The target is a zinc-ribbon 15 domain-containing protein from Dactylosporangium.

Target sequence: MLIFGWGWRVKHLRTLTLRCPYCGNTVAHPLYKKVLKLSLFFVPLIPLRVKHTVQCTACATERDAEPALIS

Starting antibody Fv, with heavy and light chains each numbered sequentially: VH: QVQLVQSGAEVKKPGSSVKVSCKASGGSISDLFISWVRQAPGQGLEWMGWIRVKYGETNYAQKFQGRVIITADESSNTAYMELNSLKSEDTAVYYCAKQAPRVSYDGNYYPYPILTIWGQGTMVTVSS VL: DIVLTQTPLSLPVSLGDQASISCRSSQSLIDDDGNNMLHWYLQKPGQSPKLLIYKASIRRSGVPDRFSGSGSGTDFTLKISRVEAEDLGVYFCSQDVDGDTATFGAGTKLELK

Structure prediction before any mutation:
């Protein structure tokens, strides 16, 4: 039995309507926050890494979210 | 929007080779990853490999390593899949498909086998 | 190799029914970035496959909202809340958890009773 471990937590923050720079379509882009957390006794306690991505729903492009989208 | 148009159906004898073309229109293939997927009659889908067109980098499924050669010609905007030493079990519809872009912060593209645009398919029949 | 097991292999329905299709993976499909790298395609009779849902739950633009995907890790589900005639065909799940190579499930044929 592990006393501690780590695992990803992915949260859908919101969905933005953006023009995709790769396909040119103006479509929904879900914005995700991804947090890698350290767990103790199966309880996630400590964030180790945070990143944000957006997805174009027309062309399935994944890209890192620019800072303006996060705030 | 990119469209992929493939070459016509072929009938081949065992032991021969086939080369299927996949011509892009409505955009350049230069920044694309092109995957090849086949489907035997009445069967499921089987991924064969991809090419990163700009640099000619390829990756093949282990089952096809040594028999498949995927190439591209940027000047004709066309990708190719060649399958050698054909057997009757290679009878299938062969599809080309475009991967979605996966772009890092520094602007580099990476493989991302999510297949968003598919060619119409090319039937290859291998019979004696 | 990662094996994707789809159930059922054939799903007879009446129009208007809810349909549920399962895809189970032999290994976790959560990649190094925390994504569930499981995708759903529909192949209608005589047509090329089309992407419906990617990364387990993201519906492609133009796909009706009666389609939904869920699941994480090894167990994934595609649901159709009210089946229409245009939804008939074979549904494939696929994975690319290594970010490089892909495999497909055997398919689930959605067909009229």
């Amino acid at each position: 039995m592990l006393i501690f471990g780590w695992g990803w937590r992915v949260k859908h923050l919101r969905t933005l309507t953006l023009r995709c720079p790769y396909c040119g379509n103006t479509v929904a882009h879900p914005l995700y926050k991804k947090v890698l957390k350290l767990s103790l006794f199966f309880v996630p306690l400590i964030p180790l890494r945070v990143k944000h991505t957006v997805q174009c729903t027309a062309c399935a492009t994944e890209r890192d979210a620019e800072p303006a989208l996060i705030s | 929007q990119v469209q992929l148009v493939q070459s016509g159906a072929e009938v081949k004898k065992p032991g021969s080779s086939v080369k299927v073309s996949c011509k892009a229109s409505g955009g350049s293939i230069s920044d694309l990853f092109i995957s090849w997927v086949r489907q035997a009659p009445g069967q499921g889908l089987e991924w064969m490999g991809w090419i990163r067109v700009k640099y000619g980098e390829t990756n093949y499924a282990q089952k096809f390593q040594g028999r498949v050669i995927i190439t591209a010609d940027e000047s004709s905007n066309t990708a190719y899949m060649e399958l050698n030493s054909l057997k009757s079990e290679d009878t299938a519809v062969y599809y080309c498909a475009k991967q979605a872009p996966r772009v890092s912060y520094d602007g580099n593209y990476y493989p991302y086998p999510i297949l968003t645009i598919w060619g119409q398919g090319t039937m290859v029949t291998v019979s004696s | 190799d990662i094996v994707l097991t789809q159930t059922p292999l054939s799903l007879p329905v009446s129009l208007g029914d809810q349909a549920s299709i399962s895809c189970r993976s032999s290994q976790s499909l959560i990649d190094d970035d925390g994504n569930n790298m499981l995708h759903w395609y529909l192949q209608k009779p005589g047509q090329s496959p089309k992407l419906l849902i990617y990364k387990a739950s993201i519906r492609r633009s133009g796909v009706p909202d009666r389609f939904s995907g869920s699941g994480s890790g090894t167990d994934f589900t595609l649901k159709i809340s009210r089946v229409e005639a245009e939804d008939l065909g074979v549904y494939f799940c696929s994975q690319d958890v290594d970010g490089d190579t892909a495999t497909f499930g055997a398919g689930t044929k959605l067909e009229l009773k």

All structures and substitution effects here come from computer prediction, not measurement.

## Candidate 1

Problem: The starting baseline has no reliable pose on the target, so its contacts are unknown. What do heavy A100Q with light D32L and G34F do?

Solution: They give a poorer predicted binder and are dropped. No dependable contacts emerge to explain why.

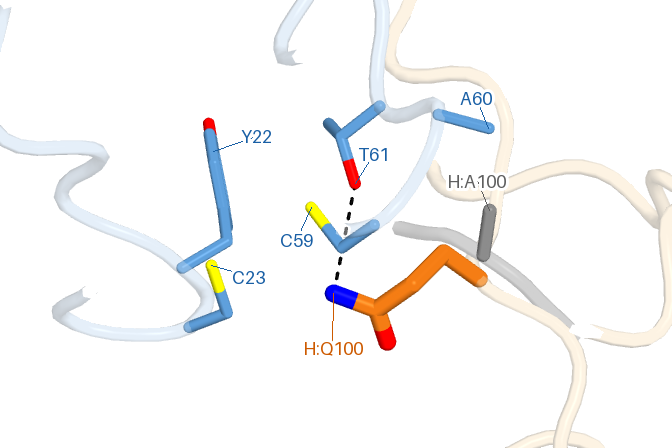
Heavy A100Q near target Y22, C59, A60 and T61, with the old side chain gray, the new one orange and target residues blue. The close-ups each come from a single predicted structure, whose polar contacts are dashed; only those that persist from model to model count as bonds in the text.

## Candidate 2

Problem: How do light D31I in CDR-L1 and light I58L and S61T in CDR-L2 fare?

Solution: The modelled interaction gets weaker, and the pose remains uncertain. The baseline stays.

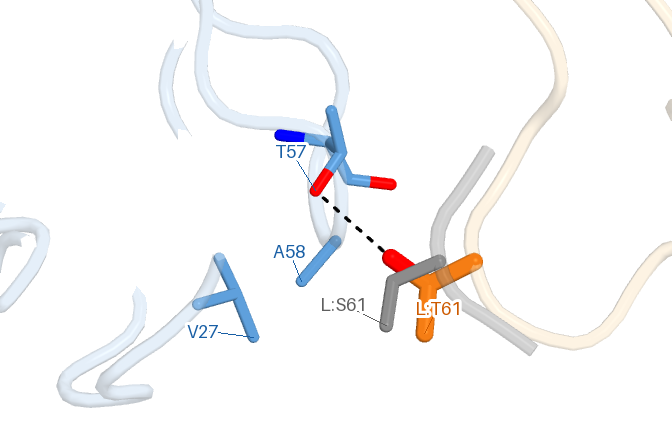
Light S61T with target V27, T57 and A58.

## Candidate 3

Problem: What comes of adding hydrophobic bulk through heavy A100L with light D33F and S61M?

Solution: The set is predicted to diminish binding and is discarded, again without a trustworthy pose.

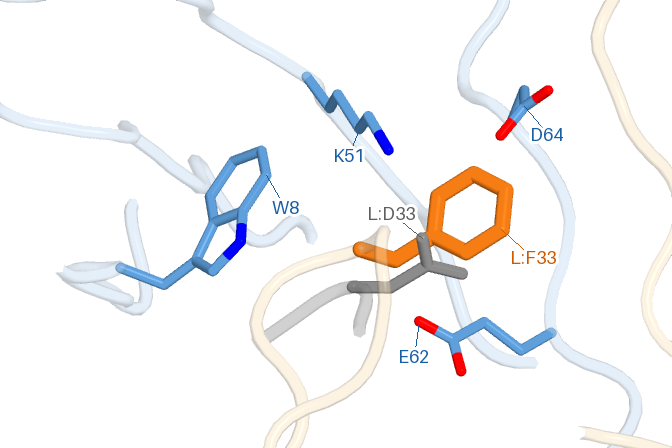
Light D33F with target W8, K51, E62 and D64.

## Candidate 4

Problem: What happens when heavy Y105A removes an aromatic ring from CDR-H3?

Solution: Predicted binding is about the same and the placement is still unresolved, so tyrosine stays.

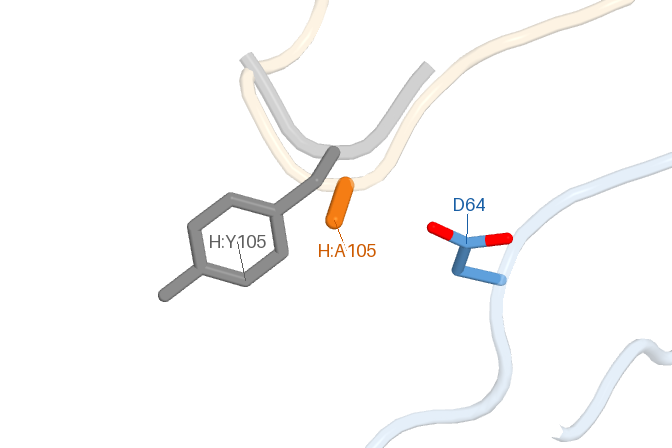
Heavy Y105A beside target D64.

## Candidate 5

Problem: Light D31F and G34I make CDR-L1 greasier, while light R60D reverses a CDR-L2 charge. What follows?

Solution: This is a poorer predicted binder, with no settled pose to interpret. The baseline stands.

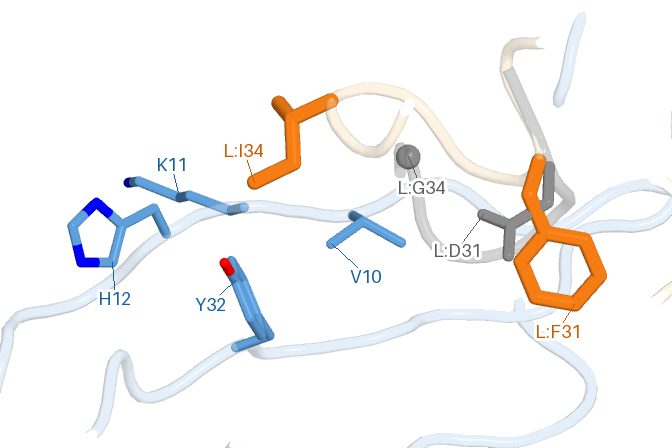
Light G34I and D31F near target V10, K11, H12 and Y32, with the old binder overlaid on the new pose.

## Candidate 6

Problem: Light N35, in CDR-L1, has no established contacts. What does swapping its amide for a carboxylate, N35D, do?

Solution: The modelled interaction gets far stronger, and this becomes the baseline. A defined pose appears, with light D35 forming a salt bridge to target K34. That pairing plausibly anchors the loop, outweighing repulsion from nearby target E62.

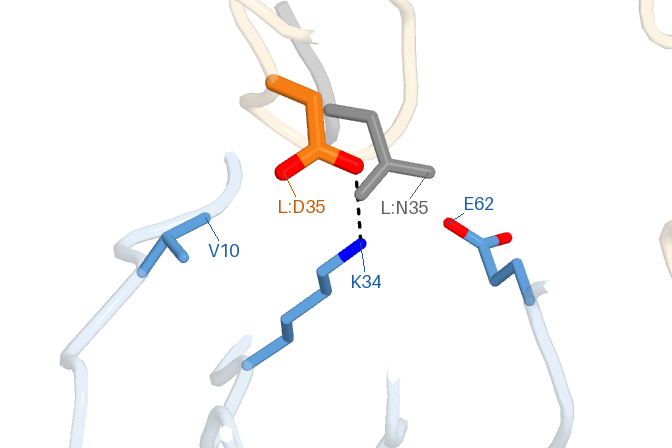
Light N35D with target V10, K34 and E62.

## Candidate 7

Problem: Heavy T116, in CDR-H3, grazes target C59 and A60. Does T116V matter?

Solution: Predicted binding hardly moves, and threonine stays. The similarly shaped valine skims the same residues, suggesting that the hydroxyl contributes little.

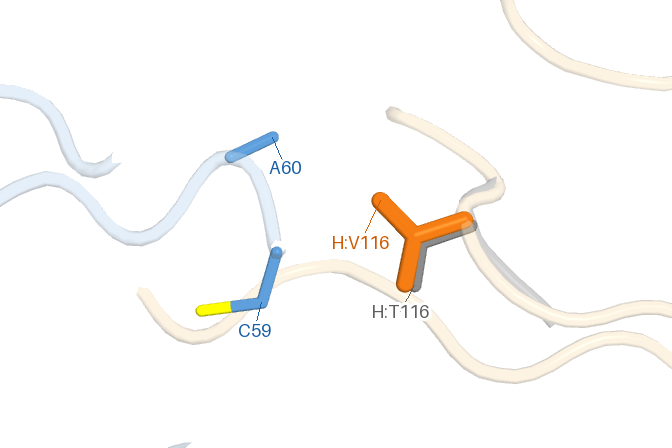
Heavy T116V beside target C59 and A60.

## Candidate 8

Problem: Heavy R102 forms a salt bridge with target E62, while heavy Y112 rests against that glutamate and hydrogen-bonds to target Q55. Light D32 has a backbone hydrogen bond to target W8. What do heavy R102N and Y112D with light D32W do?

Solution: The modelled interface deteriorates sharply, and the set is rejected. The pose becomes unreliable again. Removing a positive charge and adding a negative one near target E62 may be responsible, though the bulky tryptophan could also contribute.

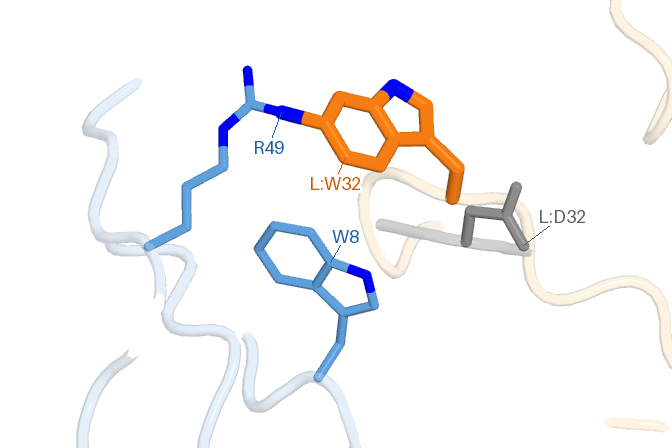
Light D32W with target W8 and R49.

## Candidate 9

Problem: Heavy P101, in CDR-H3, lies against target T61 and shares a backbone hydrogen bond with target E62. How does P101F fare?

Solution: It is predicted to boost binding and joins the baseline. Phenylalanine keeps both contacts and also reaches target Y22, while heavy T116 settles against target C59. The added aromatic packing is the likely benefit.

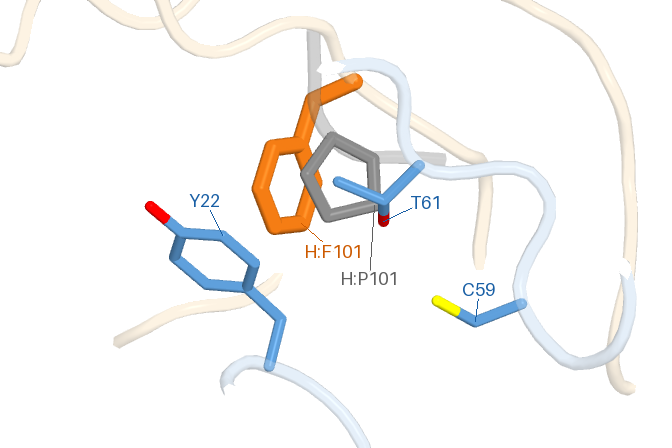
Heavy P101F with target Y22, C59 and T61.

## Candidate 10

Problem: With heavy T116 now resting on target C59, what does T116V do?

Solution: The modelled interaction is essentially unchanged, so the baseline holds. Valine packs just as threonine does. Elsewhere, heavy Y105 loses its hydrogen bond to the target A65 backbone, apparently at little cost.

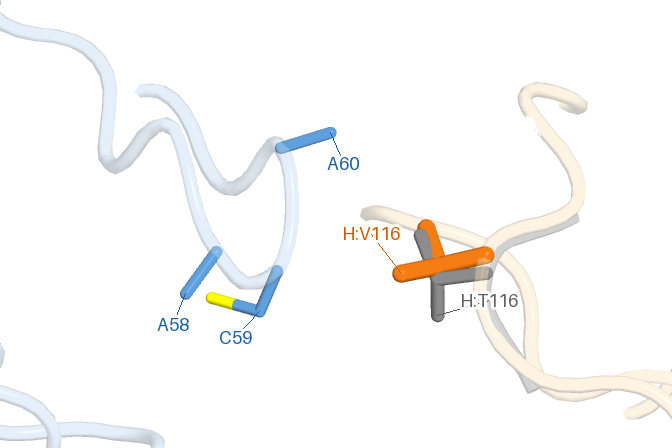
Heavy T116V with target A58, C59 and A60.

## Candidate 11

Problem: In CDR-H3, heavy Y105 packs against target D64, bonds to it through the backbone, and hydrogen-bonds to the target A65 backbone. Heavy Y112 now hydrogen-bonds to target E62 as well as touching it, and heavy P113 has no steady partner. What about Y105F, Y112L and P113I together?

Solution: The modelled interface improves, and all three enter the baseline. Heavy F105 keeps its hold on target D64 and trades the bond to target A65 for packing. Heavy L112 only brushes target A60 and E62, and heavy I113 has no lasting contact, but heavy I114 now sits against target A60. A better nonpolar fit of the loop may explain this, though no single substitution can take the credit.

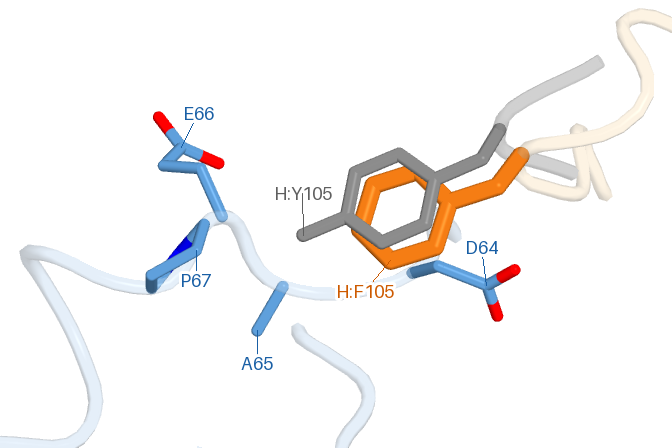
Heavy Y105F with target D64, A65, E66 and P67.

## Candidate 12

Problem: Heavy F105 contacts target D64 and A65, light G34 skims target W8 and V10, and light I58 leans on target Y32. What results from heavy F105R with light G34E and I58V?

Solution: This is a poorer predicted binder and is not kept. Light E34 gains packing with target W8, as does light Y54 with target T57. However, heavy R105 loses target A65, light V58 scarcely reaches target Y32, and light K55 loses its hydrogen bond to target Q55. Those losses may together outweigh the gains.

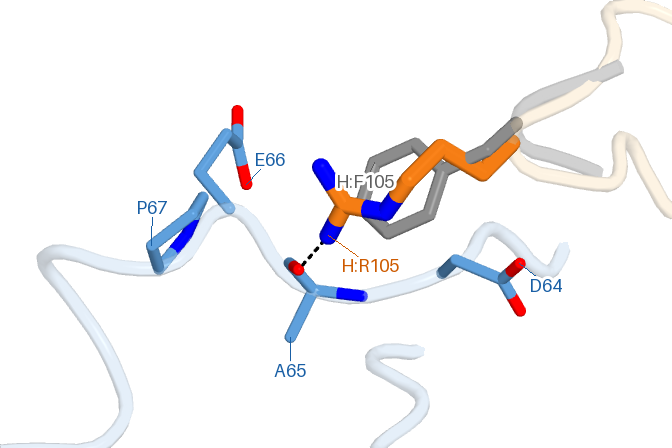
Heavy F105R with target D64, A65, E66 and P67.

## Candidate 13

Problem: Light R60, in CDR-L2, hydrogen-bonds to the backbone of target A58. What does R60Y change?

Solution: The modelled interaction weakens, so arginine stays. Tyrosine preserves the bond and adds packing against target T57 and A58, but light S61 loses its packing with target V27. The rigid ring may displace its neighbour, although the contacts do not clearly explain the result.

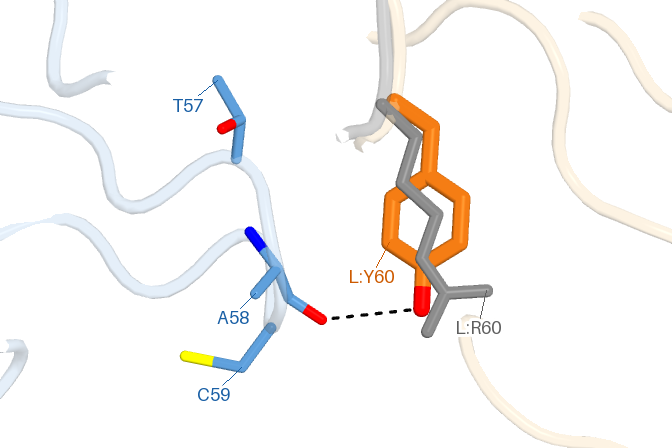
Light R60Y with target T57, A58 and C59.

## Candidate 14

Problem: What if the same arginine, bonded to target A58, gives way to an aliphatic side chain in light R60L?

Solution: Predicted binding holds level, and the baseline is retained. Leucine loses the bond and only grazes target T57 and A58, so that bond appears dispensable.

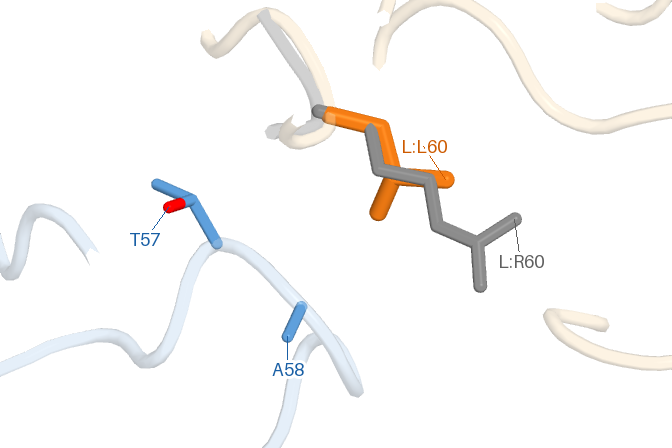
Light R60L beside target T57 and A58.

## Candidate 15

Problem: Light S61 sits against target V27 and T57, pairing backbones with the latter. What is the effect of S61E?

Solution: The modelled interaction is about as strong as before, and serine stays. Glutamate keeps those contacts and adds target A58. The backbone bond, available to either residue, may matter more than the side chain.

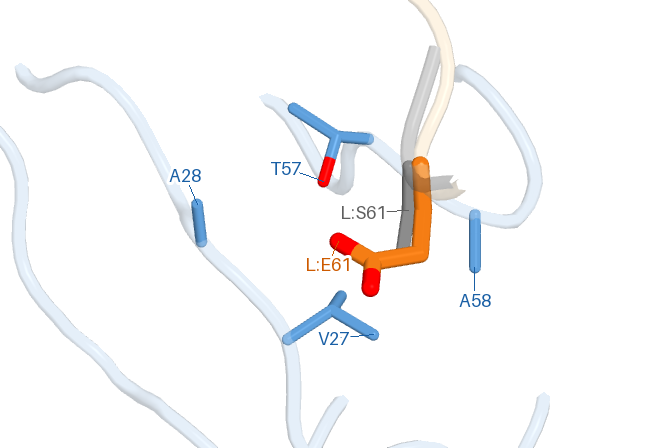
Light S61E with target V27, A28, T57 and A58.

## Candidate 16

Problem: Heavy F101 packs against target Y22 and T61, heavy F105 against target D64 and A65, and heavy Y109 just brushes target Y22. How do F101P, F105Y and Y109E fare?

Solution: They are predicted to diminish binding and are dropped. Heavy P101 no longer reaches target Y22, heavy Y105 lacks the packing with target A65, and heavy E109 finds no steady partner. Heavy I114 also loses its packing with target A60. Candidate 9 suggests that restoring proline accounts for some of the decline.

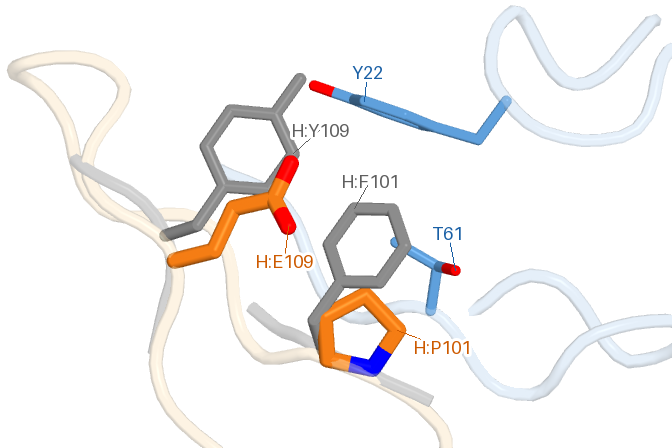
Heavy F101P and Y109E with target Y22 and T61.

## Candidate 17

Problem: Heavy L112 skims target A60 and E62, and heavy I114 rests on target A60. Light K55 packs and hydrogen-bonds with target Q55 and forms a salt bridge to target E62. What do heavy L112Y and I114V with light K55I do?

Solution: The modelled interface deteriorates, leaving the baseline in place. Heavy Y112 hydrogen-bonds to target Q55 and the target A60 backbone, and light Y54 also engages target Q55. But light I55 loses the salt bridge and hydrogen bond, heavy V114 hardly reaches target A60, and heavy R102 approaches the like-charged target K34. Poorer charge pairing and looser packing probably outweigh the new bonds.

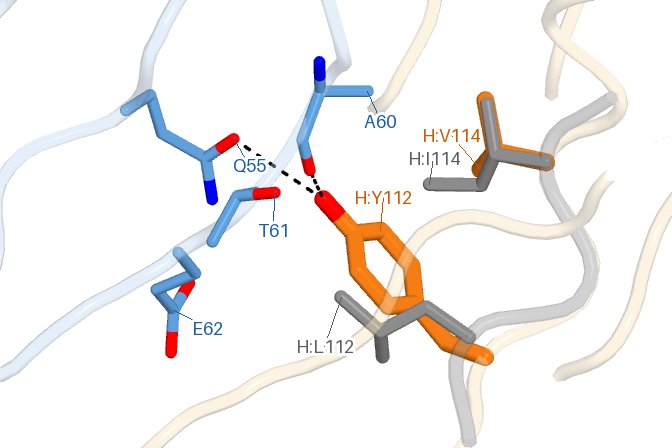
Heavy L112Y and I114V with target Q55, A60, T61 and E62.

## What this target wants

The best design carries light N35D and heavy P101F, Y105F, Y112L and P113I, and is a far better predicted binder than the start.

Final sequence: VH: QVQLVQSGAEVKKPGSSVKVSCKASGGSISDLFISWVRQAPGQGLEWMGWIRVKYGETNYAQKFQGRVIITADESSNTAYMELNSLKSEDTAVYYCAKQAFRVSFDGNYYPLIILTIWGQGTMVTVSS VL: DIVLTQTPLSLPVSLGDQASISCRSSQSLIDDDGDNMLHWYLQKPGQSPKLLIYKASIRRSGVPDRFSGSGSGTDFTLKISRVEAEDLGVYFCSQDVDGDTATFGAGTKLELK

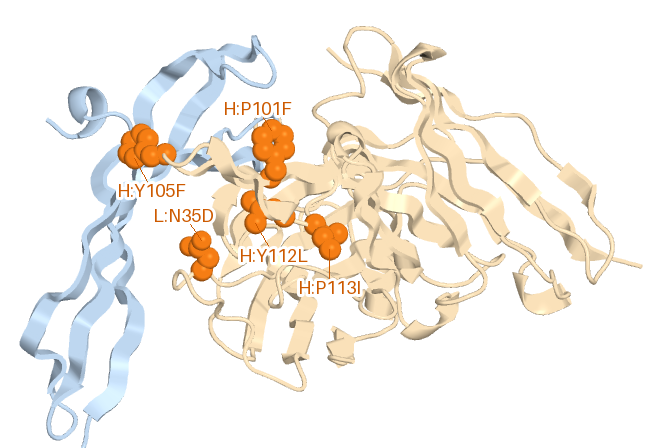
The final complex, with the target pale blue, the binder pale orange and side chains that differ from the start as orange spheres.

Above all, the predictions favor aspartate at light 35, opposite target K34. They also favor phenylalanine at heavy 101, against target Y22 and T61, within a CDR-H3 whose heavy F101 and V103 pair backbones with the target strand at E62 and D64.

Combined substitutions give more tentative support to phenylalanine at heavy 105 by target A65, isoleucine at heavy 114 and light 58 against target A60 and Y32 respectively, and lysine at light 55 for target Q55 and E62. Heavy 116 tolerates valine, light 60 leucine and light 61 glutamate.

The predictions argue against tyrosine at light 60 and, less certainly, against shortening those isoleucines or removing positive charge near target E62. They favor preserving the salt bridges and snug nonpolar packing over trading them for extra contacts elsewhere.